Engineer: The target is a hemerythrin-like domain-containing protein: MELKNYMEQHDRIREELVILKTLCKNRDLEQTASEIALHINSLAGKLKIHLSSEDQYLYPAFLRSGDSKLVSQAEEYQREMGNLLSMFTEFKEKYNTKIKILSEKESFFGEAEKIMRSIDMRMQKEESGLYRLVR

The starting binder is a 116-residue nanobody: EVQLVESGGGQVETGGSLRLSCQASGSISSLKFMAWFRQRPGKEREFVATIFIGDDSTTYGSSVKGRFTISRDNAKSTVYLQMNSLKPEDTAVYYCYARQGYSDSWGQGTQVTVSS

The two are predicted to dock like this:
């Protein structure tokens, strides 16, 4: 099973996270909201590509492996990813345009920090756990 | 932690070119990606370009696409930013960034000044 593509997808997601974190250091959302929204939408596309690759190829292979430990861990990771996807979808719908961000200025920075941290921690968990089981 | 040192900044007239270098401590083949950011006067740091070490794919900020090119030389542990068709709005401190595993590193920056 080739993990190189999944790791590269993680790197592309991390690129978006560093861009967003850098943009969010400027507390004046009038200056940055348009570019922040652009990168929220780009992150959403990269997450979709990553999840599609895992759902189509990686997790079905684990589930068919006949190894009860791999199956159990893959099911756990799928549930946790579903929760993260739900959180991100709500975040994207709330903040994916300049107008939406500016309408919710008070909540934006806290919620943005939370979702970016959750995505990064999830990728770390996959890399240190599930991906290592198939190496 | 990887150490990053930028060089190649300076003064250039509008329409001119510069090449920035960022030398990393140790081999860059162990990194995930390297990037350039810049901070224009009175602005926050903004994204310029990324190179992904695994496949050499690149991305660019919209304000520099078509004018700037990021590249690397593994033997020299160096990433370059070729900046062509420079404009006064490209005046900034340019910072090198690298991702190694779960940690990130920033260089100290190099000044680029584009005179009209």
């Amino acid at each position: 099973m080739e993990l190189k593509n999944y790791m590269e997808q993680h790197d592309r997601i991390r690129e978006e996270l560093v861009i967003l974190k850098t943009l969010c250091k400027n507390r004046d959302l009038e200056q940055t909201a348009s570019e922040i929204a652009l990168h929220i939408n780009s992150l959403a596309g990269k997450l979709k590509i990553h999840l599609s690759s895992e759902d189509q190829y990686l997790y079905p292979a684990f589930l068919r492996s006949g190894d009860s430990k791999l199956v159990s861990q893959a099911e756990e990771y799928q549930r946790e990813m579903g929760n993260l996807l739900s959180m991100f979808t709500e975040f994207k719908e709330k903040y994916n345009t300049k107008i939406k961000i500016l309408s919710e200025k008070e909540s934006f920075f806290g919620e943005a920090e939370k979702i970016m941290r959750s995505i990064d921690m999830r990728m770390q968990k996959e890399e240190s756990g599930l991906y290592r089981l198939v190496r | 932690e990887v150490q990053l040192v930028e060089s190649g900044g300076g003064q250039v007239e509008t329409g001119g070119s510069l090449r920035l270098s960022c030398q990393a401590s140790g081999s860059i083949s162990s990194l995930k990606f390297m990037a350039w950011f810049r901070q224009r006067p009175g602005k926050e740091r903004e994204f310029v370009a990324t190179i992904f070490i695994g496949d050499d794919s690149t991305t660019y900020g919209s304000s520099v696409k078509g004018r700037f090119t990021i590249s690397r030389d593994n033997a020299k542990s160096t990433v370059y930013l070729q900046m062509n068709s420079l404009k006064p709005e490209d005046t900034a401190v340019y910072y090198c960034y690298a991702r190694q595993g779960y940690s990130d590193s920033w260089g100290q920056g190099t000044q680029v000044t584009v005179s009209s």

How does it sit on the target?

Analyst: Every structure and binding outcome here comes from computation, not measurement. Numbering is sequential along each chain, with no antibody scheme.

The nanobody lies against a mostly helical surface. Its F33, F37, F47 and Y97 cover a largely nonpolar patch formed by target V18, I19 and T22. In CDR2, F52 rests against target D11, R12 and E15, while T50 and T59 hydrogen-bond to E15, and D55 and S57 engage R12. In CDR3, R99 forms a salt bridge with target D120 but lies near the positive R14, and Y102 reaches target Q124 and E127.

Engineer: Compared with this parent, does G101R improve binding?

Analyst: Yes, predicted binding improves, and this design becomes the parent. The CDR3 glycine has no stable contact, whereas arginine grazes target M7, R14 and E127. Its reach toward the acidic E127 may help, though such light contacts explain little.

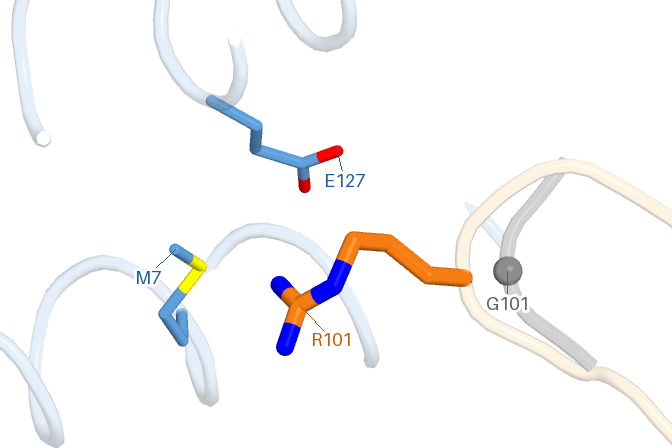
G101R beside target M7 and E127, with the old residue in gray, the new in orange and the target's in blue. These views use one predicted model apiece and draw its polar contacts as dashes; the description keeps to bonds found in a majority of the models.

Engineer: Is binding worse or better with F52I+T59S?

Analyst: Far worse, by prediction, and the complex has no reliable pose. In the parent, F52 lies across target D11, R12 and E15, and T59 hydrogen-bonds to E15. Isoleucine lacks the broad ring, while serine keeps the hydroxyl but loses a methyl. Either could loosen CDR2.

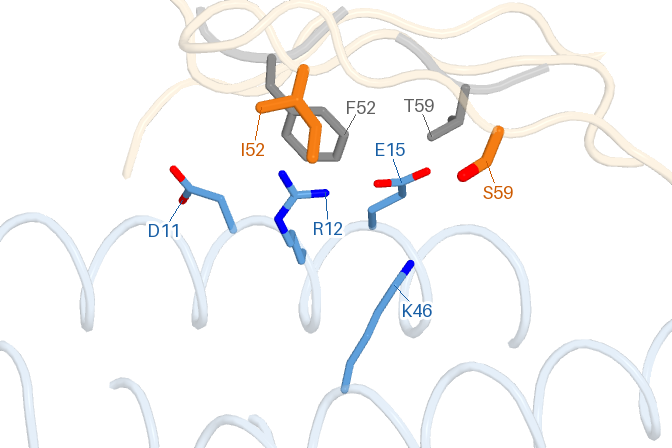
F52I+T59S with target D11, R12, E15 and K46.

Engineer: Characterise the effect of D55F+Y102H.

Analyst: Strongly unfavourable: modelled binding suffers, and the nanobody's placement becomes uncertain. Phenylalanine cannot keep the salt bridge from binder D55 to target R12, and histidine offers a smaller ring where Y102 meets target Q124. Their effects cannot be separated.

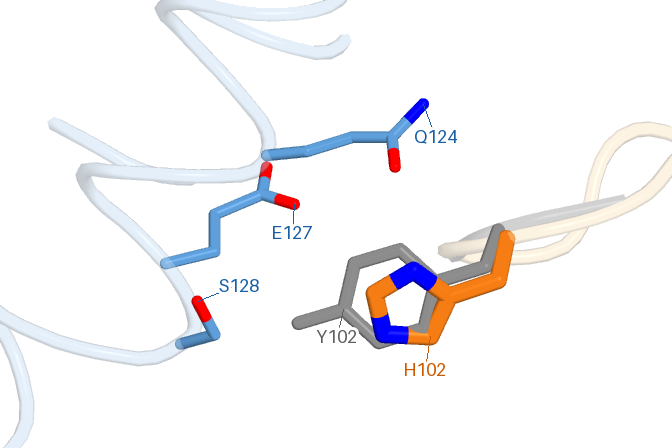
Y102H laid onto the parent's pose, with target Q124, E127 and S128.

Engineer: Does S57D improve on the parent?

Analyst: No, predicted binding declines. The serine's hydrogen bond to target R12 gives way to a salt bridge and packing against the same arginine. That looks attractive, so the contacts do not explain the decline. The parent still carries only G101R.

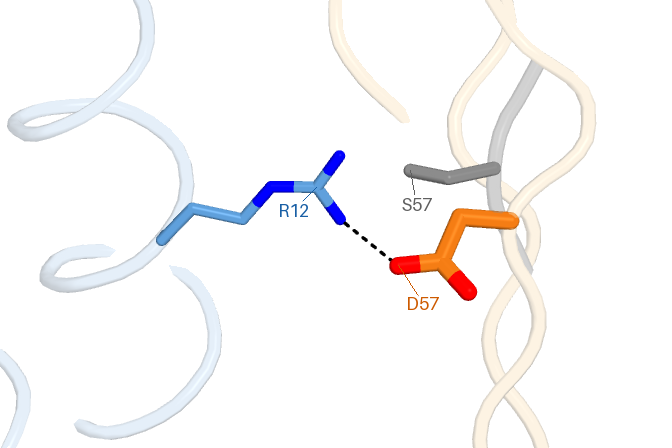
S57D beside target R12.

Engineer: Worse or better with F52L+S57K+Y102I?

Analyst: Much worse in the predictions, with no dependable arrangement to inspect. The mutations remove the rings lying against target D11, R12, E15 and Q124. They also put a positive lysine where serine hydrogen-bonds to target R12, so lost packing and repulsion are both plausible.

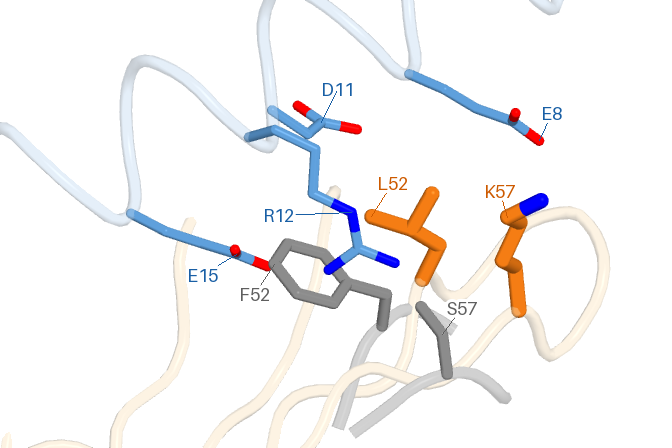
F52L+S57K with target E8, D11, R12 and E15.

Engineer: What effect does R101D have?

Analyst: Neutral: computed binding is about the same, and the parent keeps arginine. Aspartate just brushes target R14, where arginine brushes M7, R14 and E127. Tolerating a charge reversal suggests that a positive charge is not essential here in this parent.

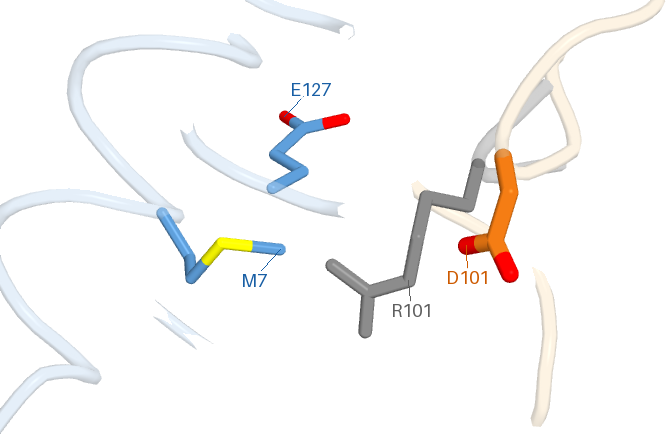
R101D with target M7 and E127.

Engineer: Does F33Y+T59V+Y97L improve binding?

Analyst: No, predicted binding falls sharply, leaving the pose unresolved. F33 in CDR1 sits against target R14, E15 and V18, where an added hydroxyl may not fit. Valine cannot reproduce the hydrogen bond from T59 to target E15, and leucine replaces the Y97 ring on target V18. Any of these could contribute.

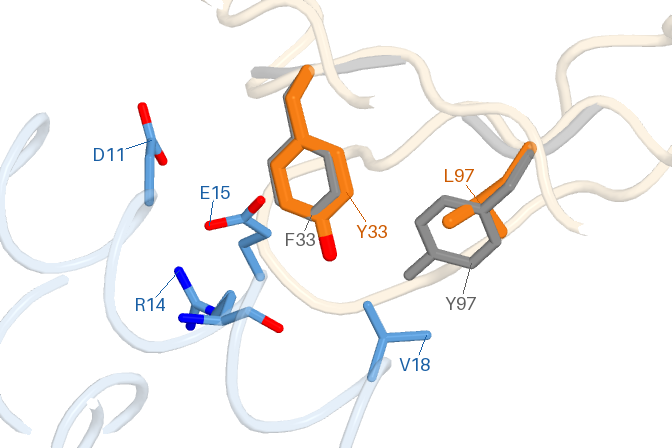
F33Y+Y97L laid onto the parent's pose, with target D11, R14, E15 and V18.

Engineer: Is Y97W+R99K+Y102D worse or better?

Analyst: Far worse, as modelled, and the new contacts cannot be trusted. In the parent, these CDR3 residues lean on target V18, R14 and Q124, respectively. Tryptophan adds bulk, lysine retains a positive charge near target R14, and aspartate trades a ring for a negative charge that target E127 might repel.

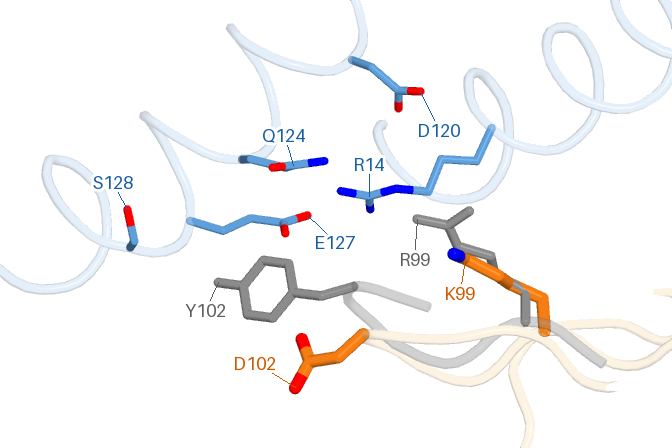
R99K+Y102D with target R14, D120, Q124, E127 and S128.

Engineer: How would you characterise S57D+R99F+R101L?

Analyst: Very unfavourable: expected binding drops steeply, with no clear docking position. S57D, beside target R12, already hurts this parent alone. The other mutations replace arginines near target R14 with hydrophobic groups, which may suit that charged surface poorly.

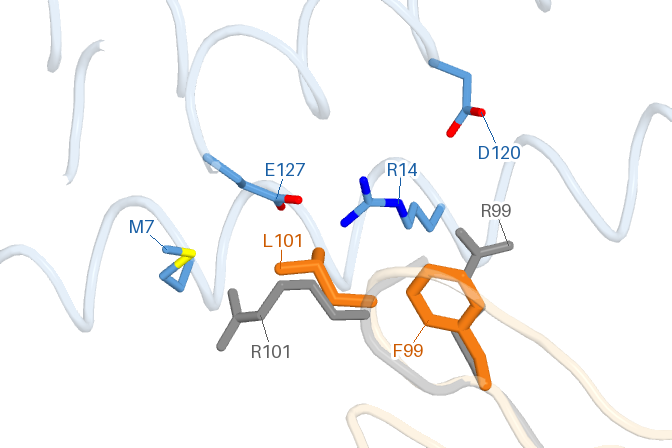
R99F+R101L laid onto the parent's pose, with target M7, R14, D120 and E127.

Engineer: Is F52N+D55F an improvement on the parent?

Analyst: No, computed binding declines greatly, and no convincing pose emerges. Small, polar asparagine replaces the ring spanning target D11, R12 and E15, and binder position 55 loses the charge that pairs with R12. A phenylalanine there apparently cannot make up for these changes.

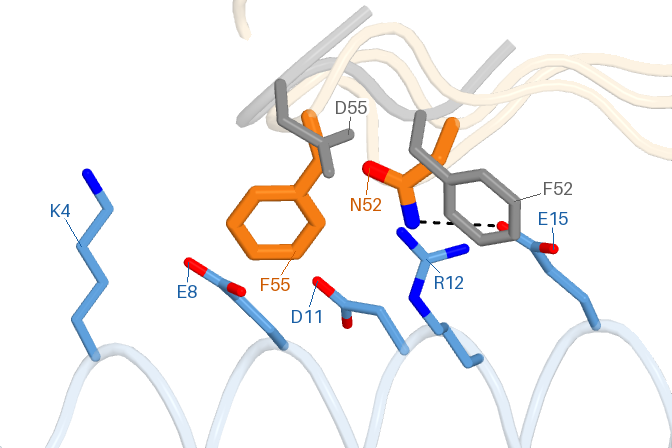
F52N+D55F with target K4, E8, D11, R12 and E15.

Engineer: Does binding get worse or better with F33I+R99K?

Analyst: It is predicted to get much worse, and the binding geometry is uncertain. Branched isoleucine may not fill the space that F33 occupies against target R14, E15 and V18. Lysine changes the shape beside target R14 without relieving the like charges. Neither mutation is tested alone.

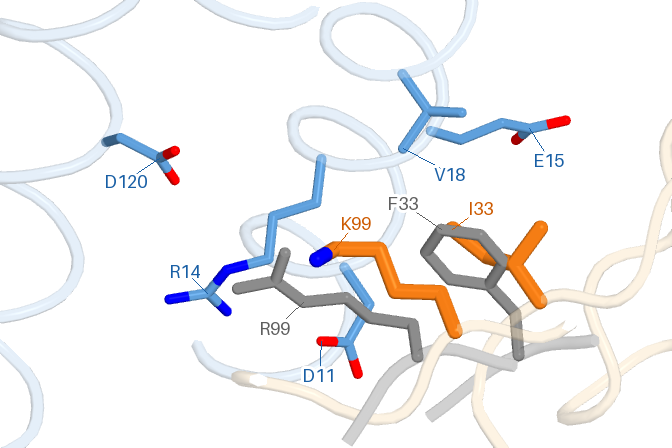
F33I+R99K with target D11, R14, E15, V18 and D120.

Engineer: Describe the effect of Y97F+R101W.

Analyst: Unfavourable: modelled binding suffers. Binder F97 still covers target V18, and W101 settles against target M7 and E127, which arginine only skims. However, binder F33 loses its contact with V18. Added packing in one place may come at a cost elsewhere, though the missing tyrosine hydroxyl could matter too.

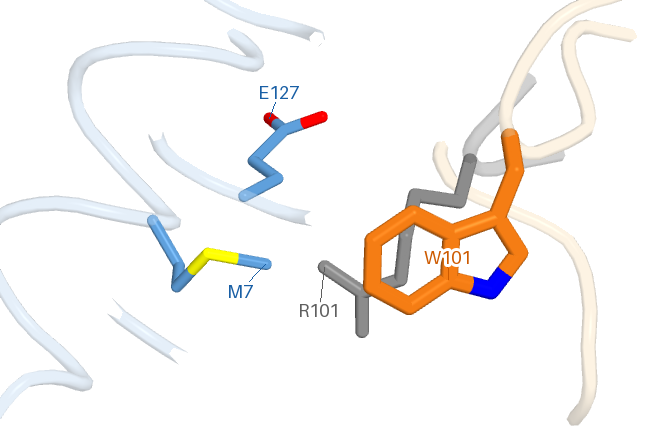
R101W with target M7 and E127.

Engineer: Does Y97D+R101Q improve binding?

Analyst: No, predicted binding is far poorer, without a credible pose. Aspartate puts a charge where the Y97 ring covers nonpolar target V18, and burying charge is costly. That seems the likelier cause, since binder R101 makes only glancing contacts and tolerates aspartate, but this design does not isolate it.

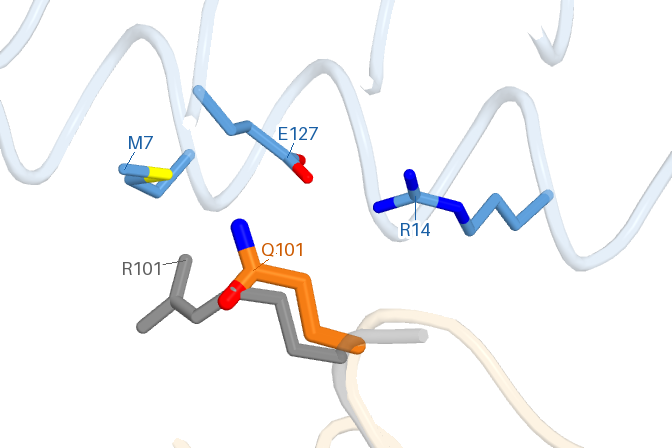
R101Q laid onto the parent's pose, with target M7, R14 and E127.

Engineer: Is binding worse or better with G54S+R99N+Q100R?

Analyst: Better, by prediction, and all three join G101R in the parent. S54 lightly touches target E8, where glycine has no lasting contact. Neutral N99 only grazes target R14 and V18, replacing an arginine pressed against R14. Binder position 100 has no steady contact before or after.

Meanwhile, binder R101 gains a salt bridge to target D11, although it now lies against the positive R14, and binder F33 loses touch with target V18. Relieved repulsion at position 99 and the new bridge may outweigh those costs, but no single mutation can take the credit.

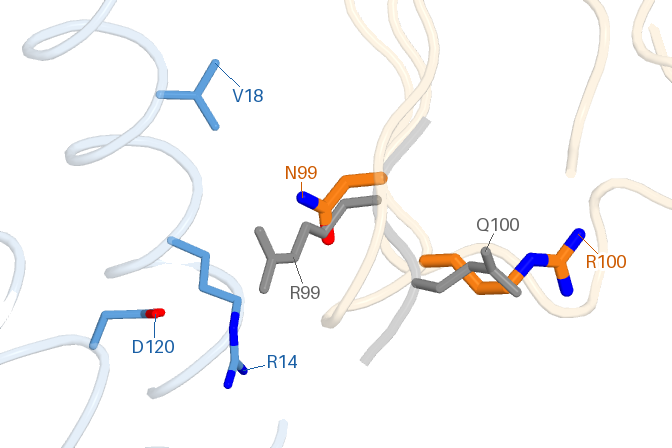
R99N+Q100R with target R14, V18 and D120.

Engineer: Characterise the effect of S57D+D104E.

Analyst: Favourable: predicted binding improves, and this design becomes the parent. D57 again swaps a hydrogen bond for a salt bridge with target R12, while position 104 in CDR3 makes no stable contact in either form. Binder F33 regains target V18, T50 adds packing against target I19, and F52 reaches target E8. Binder E44 leaves target N26, T59 loses its hydrogen bond to target E15, and R101 stops pressing on target R14.

Since S57D alone hurts the earlier parent, the difference could reflect D104E, the intervening mutations, or both.

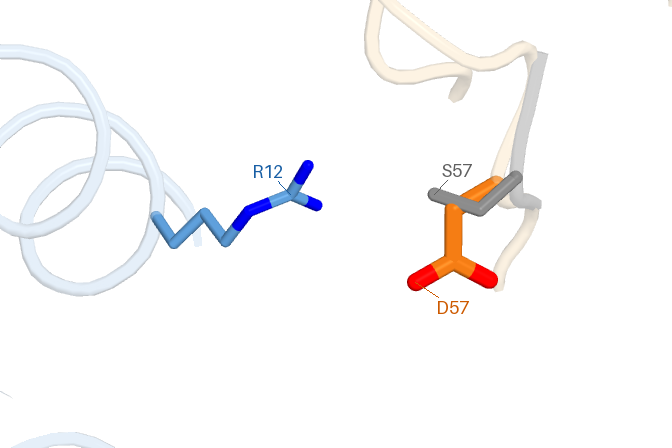
S57D beside target R12, with the old binder laid onto the new pose.

Engineer: Does F33D+F52N improve on that parent?

Analyst: No, expected binding declines steeply, and the nanobody cannot be placed reliably. The parent's F33 covers target R14, E15 and V18, and its F52 covers target E8, D11 and R12. Small polar replacements probably sacrifice that packing, and aspartate may also repel target E15.

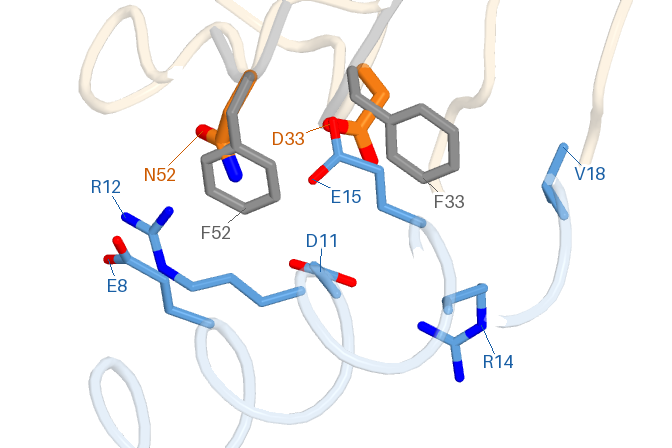
F33D+F52N laid onto the parent's pose, with target E8, D11, R12, R14, E15 and V18.

Engineer: Which design is best overall?

Analyst: The one carrying G54S+S57D+R99N+Q100R+G101R+D104E. Its predicted binding is far better than the starting design's, and its interface is modelled with confidence.

Its sequence is: EVQLVESGGGQVETGGSLRLSCQASGSISSLKFMAWFRQRPGKEREFVATIFISDDDTTYGSSVKGRFTISRDNAKSTVYLQMNSLKPEDTAVYYCYANRRYSESWGQGTQVTVSS

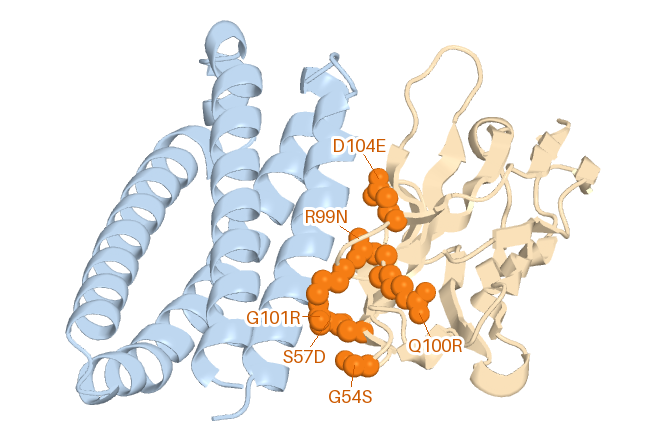
The final complex, with the target pale blue, the binder pale orange and side chains that differ from the start as orange spheres.

Engineer: What does this target want from a binder?

Analyst: The predictions favour aromatic packing bordered by complementary polar groups. Binder F33, F37 and Y97 gather around target V18, F47 covers target I19, and F52 lies across target E8, D11 and R12. Every design altering positions 33, 52 or 97 fares worse, although always with more than one mutation.

Around those rings, the favoured design uses hydroxyls for hydrogen bonds to target acids: T50 to E15, S54 to E8, S62 to E35 and Y102 to E127. Binder D55 and D57 pair with target R12, though the value of D57 appears to depend on the surrounding sequence. Binder K32 and R101 meet target D11, with R101 also resting on target M7, and a small neutral residue at binder position 99 accompanies that arrangement.

The predictions argue against shrinking the central rings, putting charge against target V18, or replacing the partners of target R12 with positive or hydrophobic side chains. They also favour judging the whole interface, because an added salt bridge or a larger ring can come with poorer predicted binding.